# Editing a nanobody against a Collinsella ERCC4 domain-containing protein

Target, the ERCC4 domain-containing protein from Collinsella (possibly a single domain of it): MTRIQIDTRQQVGKHANIDSWFDSHGIEYFYQKLDFGDYAEVDNGGNIVVDSKQDMQEVAGNVGHDHARFVRECDRAAEAGYRLYILVEEHPEYADRDLLATWVSGVCRRCRKCDPLESKCVARRFKPLNGPTLRKIIDRIEYDHGARFLFCDKRDTARVICNLLGVKYEE

Starting nanobody, numbered sequentially along the chain: QLQLVESGGGLVQAGGSMRLSCAASGSIPTFFGGWHRQAPGKQRELVAAIRDEIIYYDDSVKGRFTISRDNTKNTVYLQMNSLKVEDTAVYYCARVTSGGPVQRYWGQGTQVTVSS

Co-folded model of the target and the binder:
Amino acid sequence: MTRIQIDTRQQVGKHANIDSWFDSHGIEYFYQKLDFGDYAEVDNGGNIVVDSKQDMQEVAGNVGHDHARFVRECDRAAEAGYRLYILVEEHPEYADRDLLATWVSGVCRRCRKCDPLESKCVARRFKPLNGPTLRKIIDRIEYDHGARFLFCDKRDTARVICNLLGVKYEE
Amino acid sequence: QLQLVESGGGLVQAGGSMRLSCAASGSIPTFFGGWHRQAPGKQRELVAAIRDEIIYYDDSVKGRFTISRDNTKNTVYLQMNSLKVEDTAVYYCARVTSGGPVQRYWGQGTQVTVSS
């Protein structure tokens, strides 16, 4: 028997597609607070936890504005002996990290008053995080704090979670 | 099945210009074109990239280098102006395919030497 524990603080209506996928593929799961991450396997002594992000904009907020809190979570997982995966439900092509250097935030994409990938902004006190800076921050977090960033299509999120956690599913 | 043919490169005096070309042979389209360089004793670094309408330049080359592409020839170009001795490196083209597994291909590398 292999069950997935899902953190209760992250599941208010935003992951119904994942729950539906689990239901249709024979995955047993339950909601209970986790010390870190969103998904863990709990029956077979696993040491992997997955934290999902809806898109790169959420990542930018977490590693920018909320950097200290994000890094503290990474450190707690590492200190407990866990491998933490940050699974972003967008841009599976970012397995090639050079492509991340071309990501443009929604704010800069709509504004268009300057080159979105320049370091200085003409319209705001602080340039929104864009791909070049975000790529560097992600690399530093992986090196310094042990988390690993992975990217998938939204249609694949539940399957990737099972694969990362070592949880078998019905085909 | 994708082969890259790089052309251009060689010796140029500081302040000069040079254009590199990276033509992709085969029927598989690419959506990303990039140029990396590796100077002696340094790590390979991304210098410029083009993905759809989005263009990236490293700070060290902004205003001097221009990346462009010609989709009818499946070719990516790097125009290098106001060259400096610090630009001396082996330059590598990278292309990433679409329409199946995303797959990166590298060119063989092209020496660019800038003399003072």
């Amino acid at each position: 028997m292999t069950r997935i524990q899902i953190d209760t603080r992250q599941q208010v209506g935003k992951h119904a597609n994942i729950d539906s996928w689990f239901d249709s593929h024979g995955i047993e799961y339950f909601y209970q607070k986790l010390d870190f991450g969103d998904y863990a396997e709990v029956d077979n002594g696993g040491n992997i936890v997955v934290d999902s992000k809806q898109d790169m904009q959420e990542v930018a907020g977490n590693v920018g504005h909320d950097h200290a809190r994000f890094v503290r979570e990474c450190d707690r997982a590492a200190e407990a002996g866990y491998r933490l995966y940050i699974l972003v439900e967008e841009h599976p092509e970012y397995a090639d990290r050079d492509l991340l250097a071309t990501w443009v935030s929604g704010v800069c994409r709509r504004c268009r008053k300057c080159d979105p990938l320049e370091s200085k902004c003409v319209a705001r006190r602080f340039k929104p995080l864009n791909g070049p800076t975000l790529r560097k921050i992600i690399d530093r977090i992986e090196y310094d704090h042990g988390a690993r960033f992975l990217f998938c299509d939204k249609r694949d999120t539940a399957r990737v979670i099972c694969n990362l956690l070592g949880v078998k599913y019905e085909e | 099945q994708l082969q890259l043919v790089e052309s251009g490169g060689g010796l140029v005096q500081a302040g000069g210009s040079m254009r590199l070309s990276c033509a992709a042979s085969g029927s598989i389209p690419t959506f990303f074109g990039g140029w990396h360089r590796q100077a002696p004793g340094k790590q390979r670094e991304l210098v410029a990239a083009i993905r759809d309408e989005i263009i990236y330049y490293d700070d060290s080359v902004k205003g001097r280098f221009t990346i462009s592409r010609d989709n009818t020839k499946n070719t990516v170009y790097l125009q290098m102006n106001s060259l400096k001795v610090e630009d001396t490196a082996v330059y590598y083209c990278a292309r990433v395919t679409s329409g199946g597994p995303v797959q990166r291909y590298w060119g063989q590398g092209t020496q660019v030497t800038v003399s003072s």

Every structure and every effect on binding here is computed from a prediction of the interface, not measured.

## Mutant 1: Y56L and R104Y

Pairing Y56L in CDR2 with R104Y in CDR3 makes the modelled interaction much weaker. In the starting design, Y56 lies against the target's A101 and P132, while R104 forms salt bridges with its D96 and D98. The mutant cannot be placed reliably. Losing either the broad ring or the positive charge could be responsible, and the starting design remains the running best.

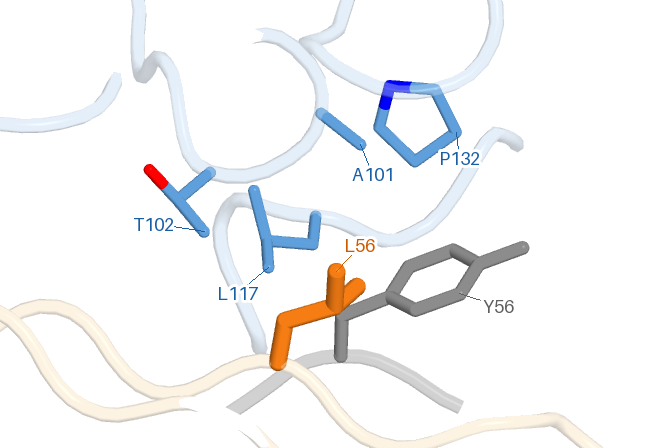
Y56L near the target's A101, T102, L117 and P132, with the old side chain gray, the new one orange and target residues blue. Dashes in these pictures mark polar contacts in a single prediction; a bond that most other predictions lack is treated as absent in the text.

## Mutant 2: R51I and I54G

With R51I and I54G, both in CDR2, the modelled interaction weakens sharply. R51 normally pairs with the target's E93 and hydrogen-bonds to its T102, and I54 covers target residues T102, V104 and L117. Isoleucine cannot make arginine's polar contacts and glycine has no side chain to bury, which may be why no convincing pose emerges.

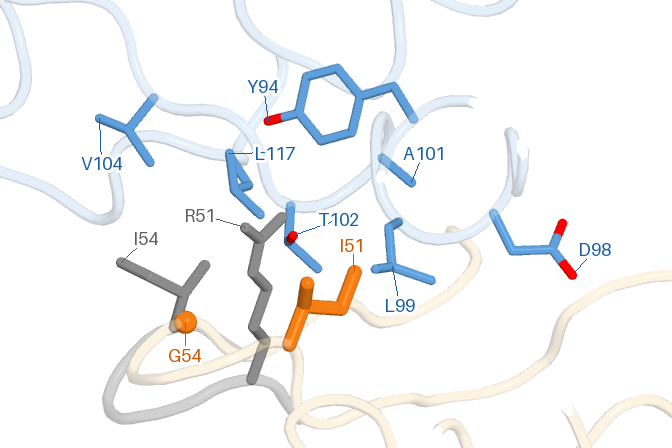
R51I and I54G laid onto the earlier pose, near the target's Y94, T102, V104 and L117.

## Mutant 3: F31Y and Y56R

F31Y in CDR1 and Y56R in CDR2 give a far weaker modelled interaction. Both original rings meet nonpolar target side chains, F31 at L99 and Y56 at A101 and P132. An added hydroxyl or a charge may suit such surfaces poorly, though the mutant's placement is too uncertain to tell.

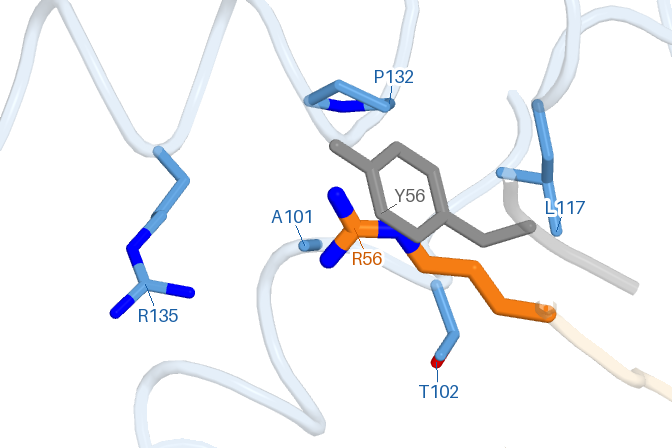
Y56R beside the target's A101, L117, P132 and R135.

## Mutant 4: A49V and Y56D

The CDR2 edits A49V and Y56D weaken the modelled interaction greatly, leaving no dependable pose. A49 only grazes the target's T102, and valine adds bulk there. Aspartate at 56 replaces the ring resting on the target's A101 and P132 with a short, charged group that is probably costly to bury.

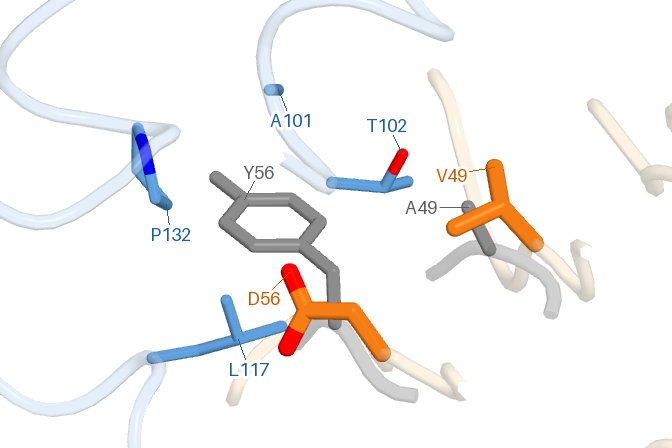
Y56D and A49V with the target's A101, T102, L117 and P132.

## Mutant 5: F31I and V102L

With F31I in CDR1 and V102L in CDR3, the modelled interaction gets stronger. I31 merely brushes the target's L99, where phenylalanine makes fuller contact, and L102 leans on the target's E93 just as valine does. Both positions stay hydrophobic while changing shape, but the contacts do not explain the gain. The edits are carried forward together as the new running best.

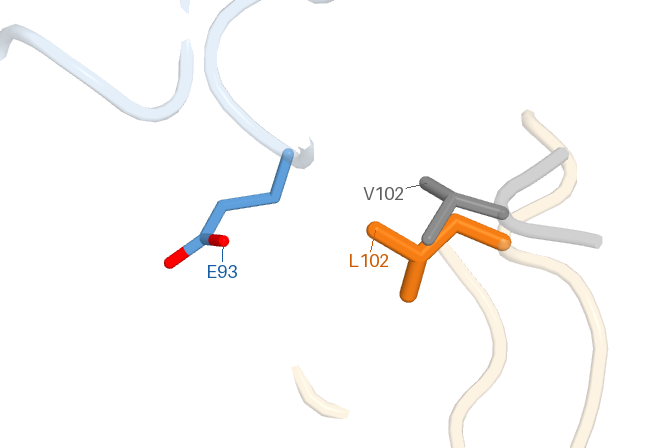
V102L next to the target's E93.

## Mutant 6: Q103K and R104Y

Adding Q103K and R104Y to CDR3 leaves the modelled interaction much weaker than in the running best. Binder position 103 makes no lasting contact either way. Y104 touches and hydrogen-bonds to the target's D96, but the salt bridges to D96 and D98 are gone. A neutral ring seems a poor substitute beside two carboxylates, even though the binder's Y56 gains packing and a hydrogen bond with the target's R135.

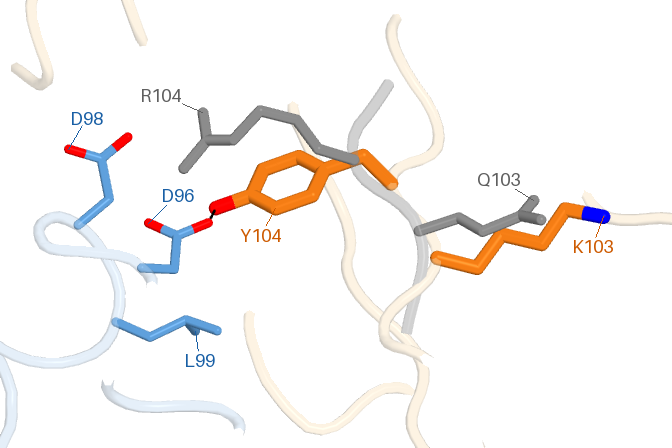
R104Y and Q103K near the target's D96, D98 and L99.

## Mutant 7: S98R and R104Y

When R104Y comes with S98R, also in CDR3, the modelled interaction gets weaker. Y104 hydrogen-bonds to the target's D96 and rests against D96 and L99, and the binder's Y56 again reaches the target's R135. The new R98 finds no stable partner. The loop keeps its net charge, so the loss suggests that the placement of that charge matters.

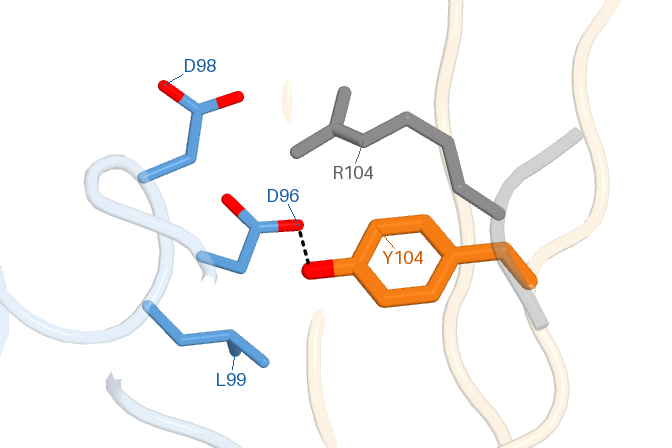
R104Y with the target's D96, D98 and L99.

## Mutant 8: R51S and S98T

R51S in CDR2 plus S98T in CDR3 produces a large drop in the strength of the modelled interaction, and the pose becomes uncertain. Serine is too short to replace R51 against the target's E93 and T102, and it has no charge. Since the binder's S98 makes no consistent contact, the missing arginine is the likelier cause.

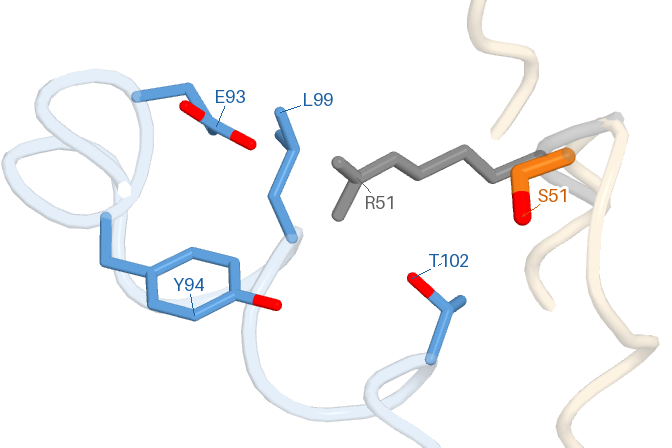
R51S superposed on the earlier pose, with the target's E93, Y94, L99 and T102.

## Mutant 9: G33V and E53D

G33V in CDR1 and E53D in CDR2 strengthen the modelled interaction. Neither position holds a contact with the target, before or after. The changes appear nearby: the binder's R51 now lies against the target's E93, and its Y56 hydrogen-bonds to the target's R135. A valine that restricts the backbone, or a shorter acid, may settle the loops, though the two effects cannot be separated. Both edits join the running best.

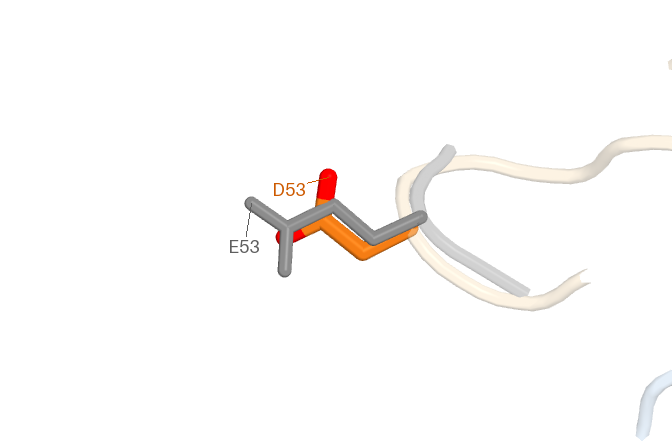
E53D, with no target residue close enough to be drawn.

## Mutant 10: R51L and D52G

After R51L and D52G in CDR2, the modelled interaction is far weaker. In the running best, R51 forms a salt bridge with the target's E93 and a hydrogen bond with its Y94. Leucine offers only nonpolar contact with target L99 and T102. Binder position 52 stays out of the interface, but I54 loses the target's L117 and Y56 its bond to R135, suggesting a disturbance along the loop.

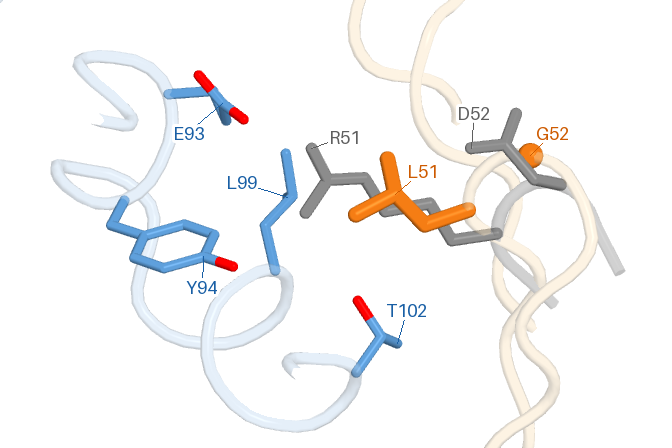
R51L and D52G near the target's E93, Y94, L99 and T102.

## Mutant 11: I31V and R104L

Combining I31V in CDR1 with R104L in CDR3 weakens the modelled interaction severely. The shorter V31 loses the target's L99, and L104 touches the target's D96 but cannot form salt bridges. The nanobody shifts: its F32 and H36 lose their packing and hydrogen bond, respectively, with target D98, and its R51 no longer rests on E93. The original side chains may therefore help set the overall orientation.

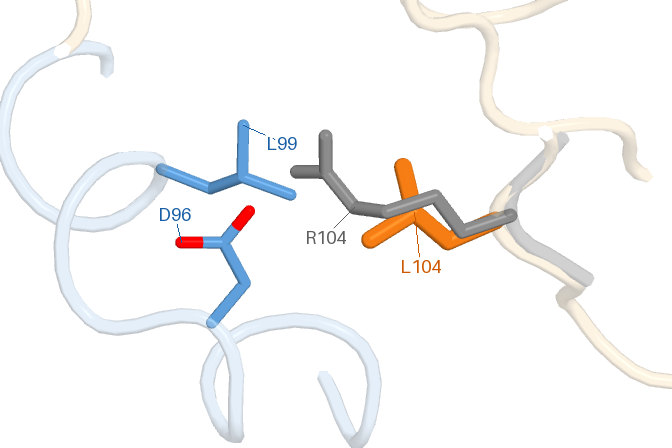
R104L near the target's D96 and L99, with the old binder laid onto the new pose.

## Mutant 12: A49D and Y56E

A49D and Y56E in CDR2 yield a much weaker modelled interaction and no trustworthy pose. By now Y56 covers the target's A101, L117 and P132 and hydrogen-bonds to its R135. Glutamate could in principle pair with R135, but would give up the ring's packing. Two extra acids may also be unwelcome on an already acid-rich target surface.

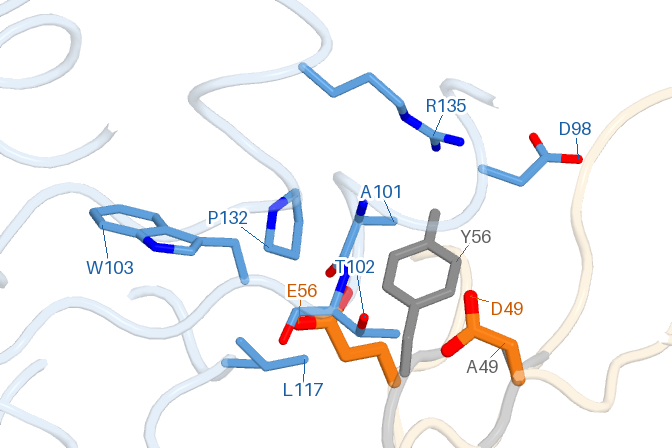
Y56E and A49D overlaid on the earlier pose, near the target's D98, A101, T102, P132 and R135.

## Mutant 13: S98R and P101G

With S98R and P101G in CDR3, the modelled interaction is essentially unchanged. R98 gains a salt bridge with the target's E93, which serine does not engage, while binder position 101 has no regular partner in either form. The bridge may add little because the binder's R51 already pairs with E93, or glycine's flexibility may offset it. Neither edit is kept.

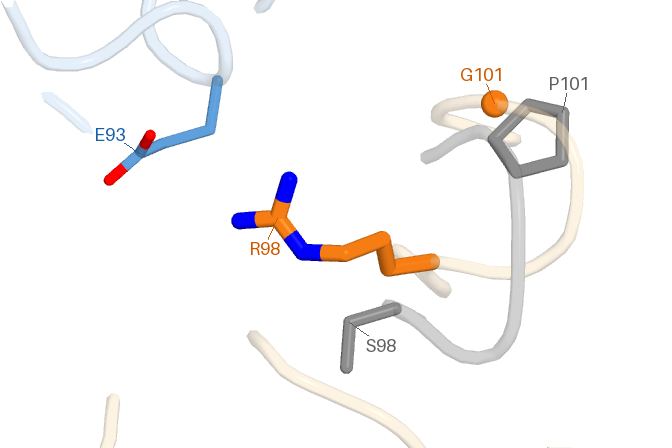
S98R and P101G with the target's E93.

## Mutant 14: Y56V and L102Q

Y56V in CDR2 and L102Q in CDR3 make the modelled interaction far weaker, with no clear placement on the target. Valine is hydrophobic but probably too small to span the target's A101, L117 and P132, and its side chain cannot hydrogen-bond to R135. Swapping the leucine against target E93 for polar glutamine may contribute too.

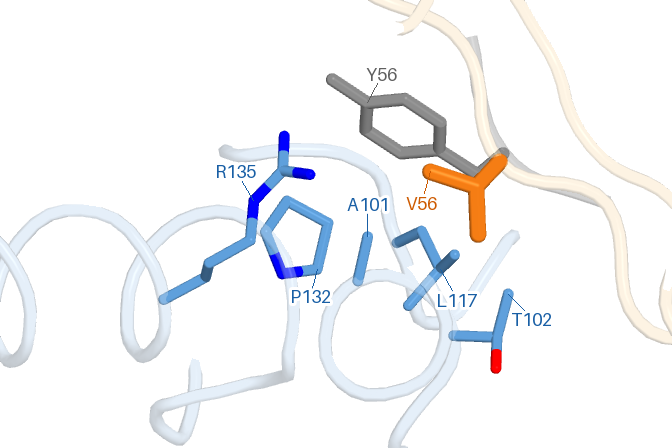
Y56V laid onto the earlier pose, beside the target's A101, L117, P132 and R135.

## Mutant 15: F32Y and I54E

Under F32Y in CDR1 and I54E in CDR2, the modelled interaction weakens considerably. Y32 keeps phenylalanine's contacts with the target's D98 and L99. E54 retains target V104 and gains a salt bridge with R112, but lets go of T102 and L117, and the binder's Y56 loses its bond to R135. The new ion pair apparently does not repay what is lost.

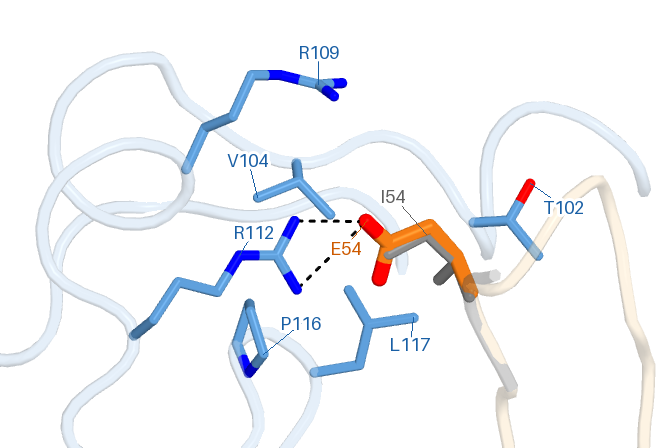
I54E among the target's T102, V104, R112 and L117.

## Mutant 16: R51G and Y56F

R51G with Y56F, both in CDR2, gives a far weaker modelled interaction and an unresolved pose. Glycine removes the side chain that engages the target's E93, Y94 and T102. Phenylalanine keeps the ring at 56 but lacks the hydroxyl for target R135. Alongside so drastic an edit, the value of that hydroxyl cannot be judged.

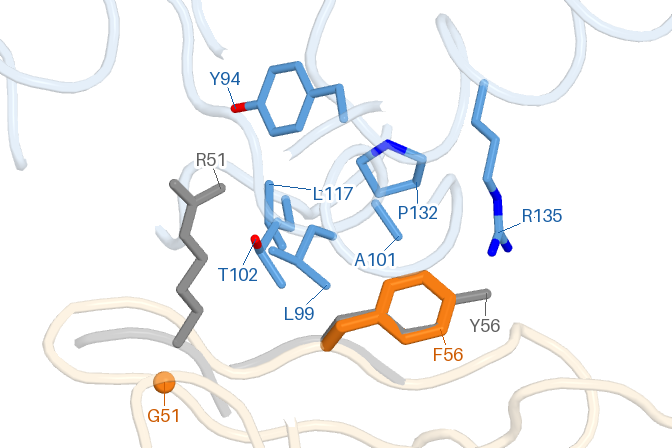
Y56F and R51G superposed on the earlier pose, with the target's Y94, T102, P132 and R135.

## Mutant 17: I31D and R104N

I31D in CDR1 and R104N in CDR3 leave the modelled interaction much weaker. Neither new side chain engages the target, so the old contacts with its L99, D96 and D98 disappear. The nanobody moves: framework L46 picks up target L99, but F32 loses target D98, and R51 loses its packing on E93 and its bond to Y94. This again suggests that one or both edited positions anchor the pose.

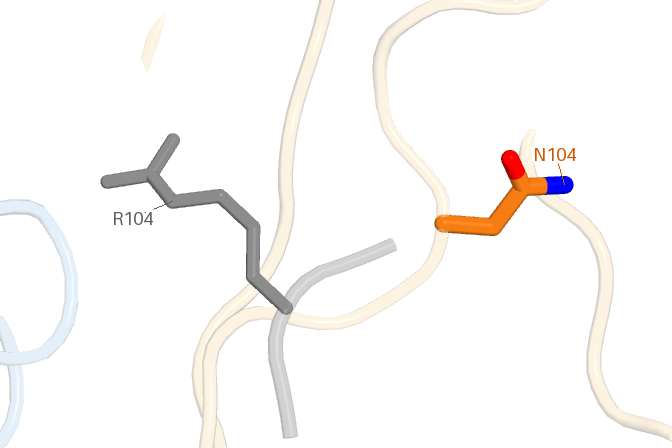
R104N with the old binder laid onto the new pose and no target residue close enough to be drawn.

## The overall best and what the predictions favor

Mutant 9, carrying F31I, G33V, E53D and V102L, is the overall best: QLQLVESGGGLVQAGGSMRLSCAASGSIPTIFVGWHRQAPGKQRELVAAIRDDIIYYDDSVKGRFTISRDNTKNTVYLQMNSLKVEDTAVYYCARVTSGGPLQRYWGQGTQVTVSS

Its modelled interaction is much stronger than the starting design's, although confidence in the predicted interface is only moderate.

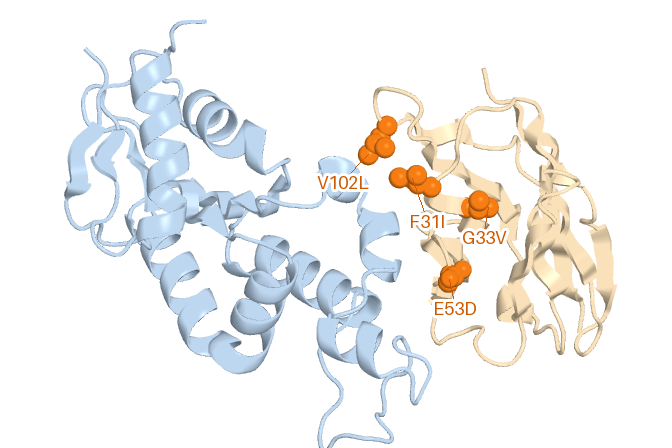
The final complex, with the target pale blue, the binder pale orange and side chains that differ from the start as orange spheres.

The predictions favor long, positive side chains facing the target's acids: binder R51 at E93, and R104 at D96 and D98. They also favor hydrophobic bulk in CDR2, with I54 over the target's T102, V104 and L117, and the ring of Y56 over its A101, L117 and P132, within hydrogen-bonding reach of R135. Every mutant that alters one of these four residues is predicted to bind more weakly, though each carries a second edit.

Around this core, the binder's nonpolar I31, F32 and V96 meet the target's L99, and L102 meets E93. From the framework, H36 and L46 contact target D98, and K62 pairs with E118.

The edits to avoid are those that neutralize either arginine, strip the ring from 56, or put acids on the nonpolar patches, and an extra salt bridge is no guarantee of a predicted gain. What the predictions reward is modest reshaping beside the main contacts, including at positions that do not themselves hold the target.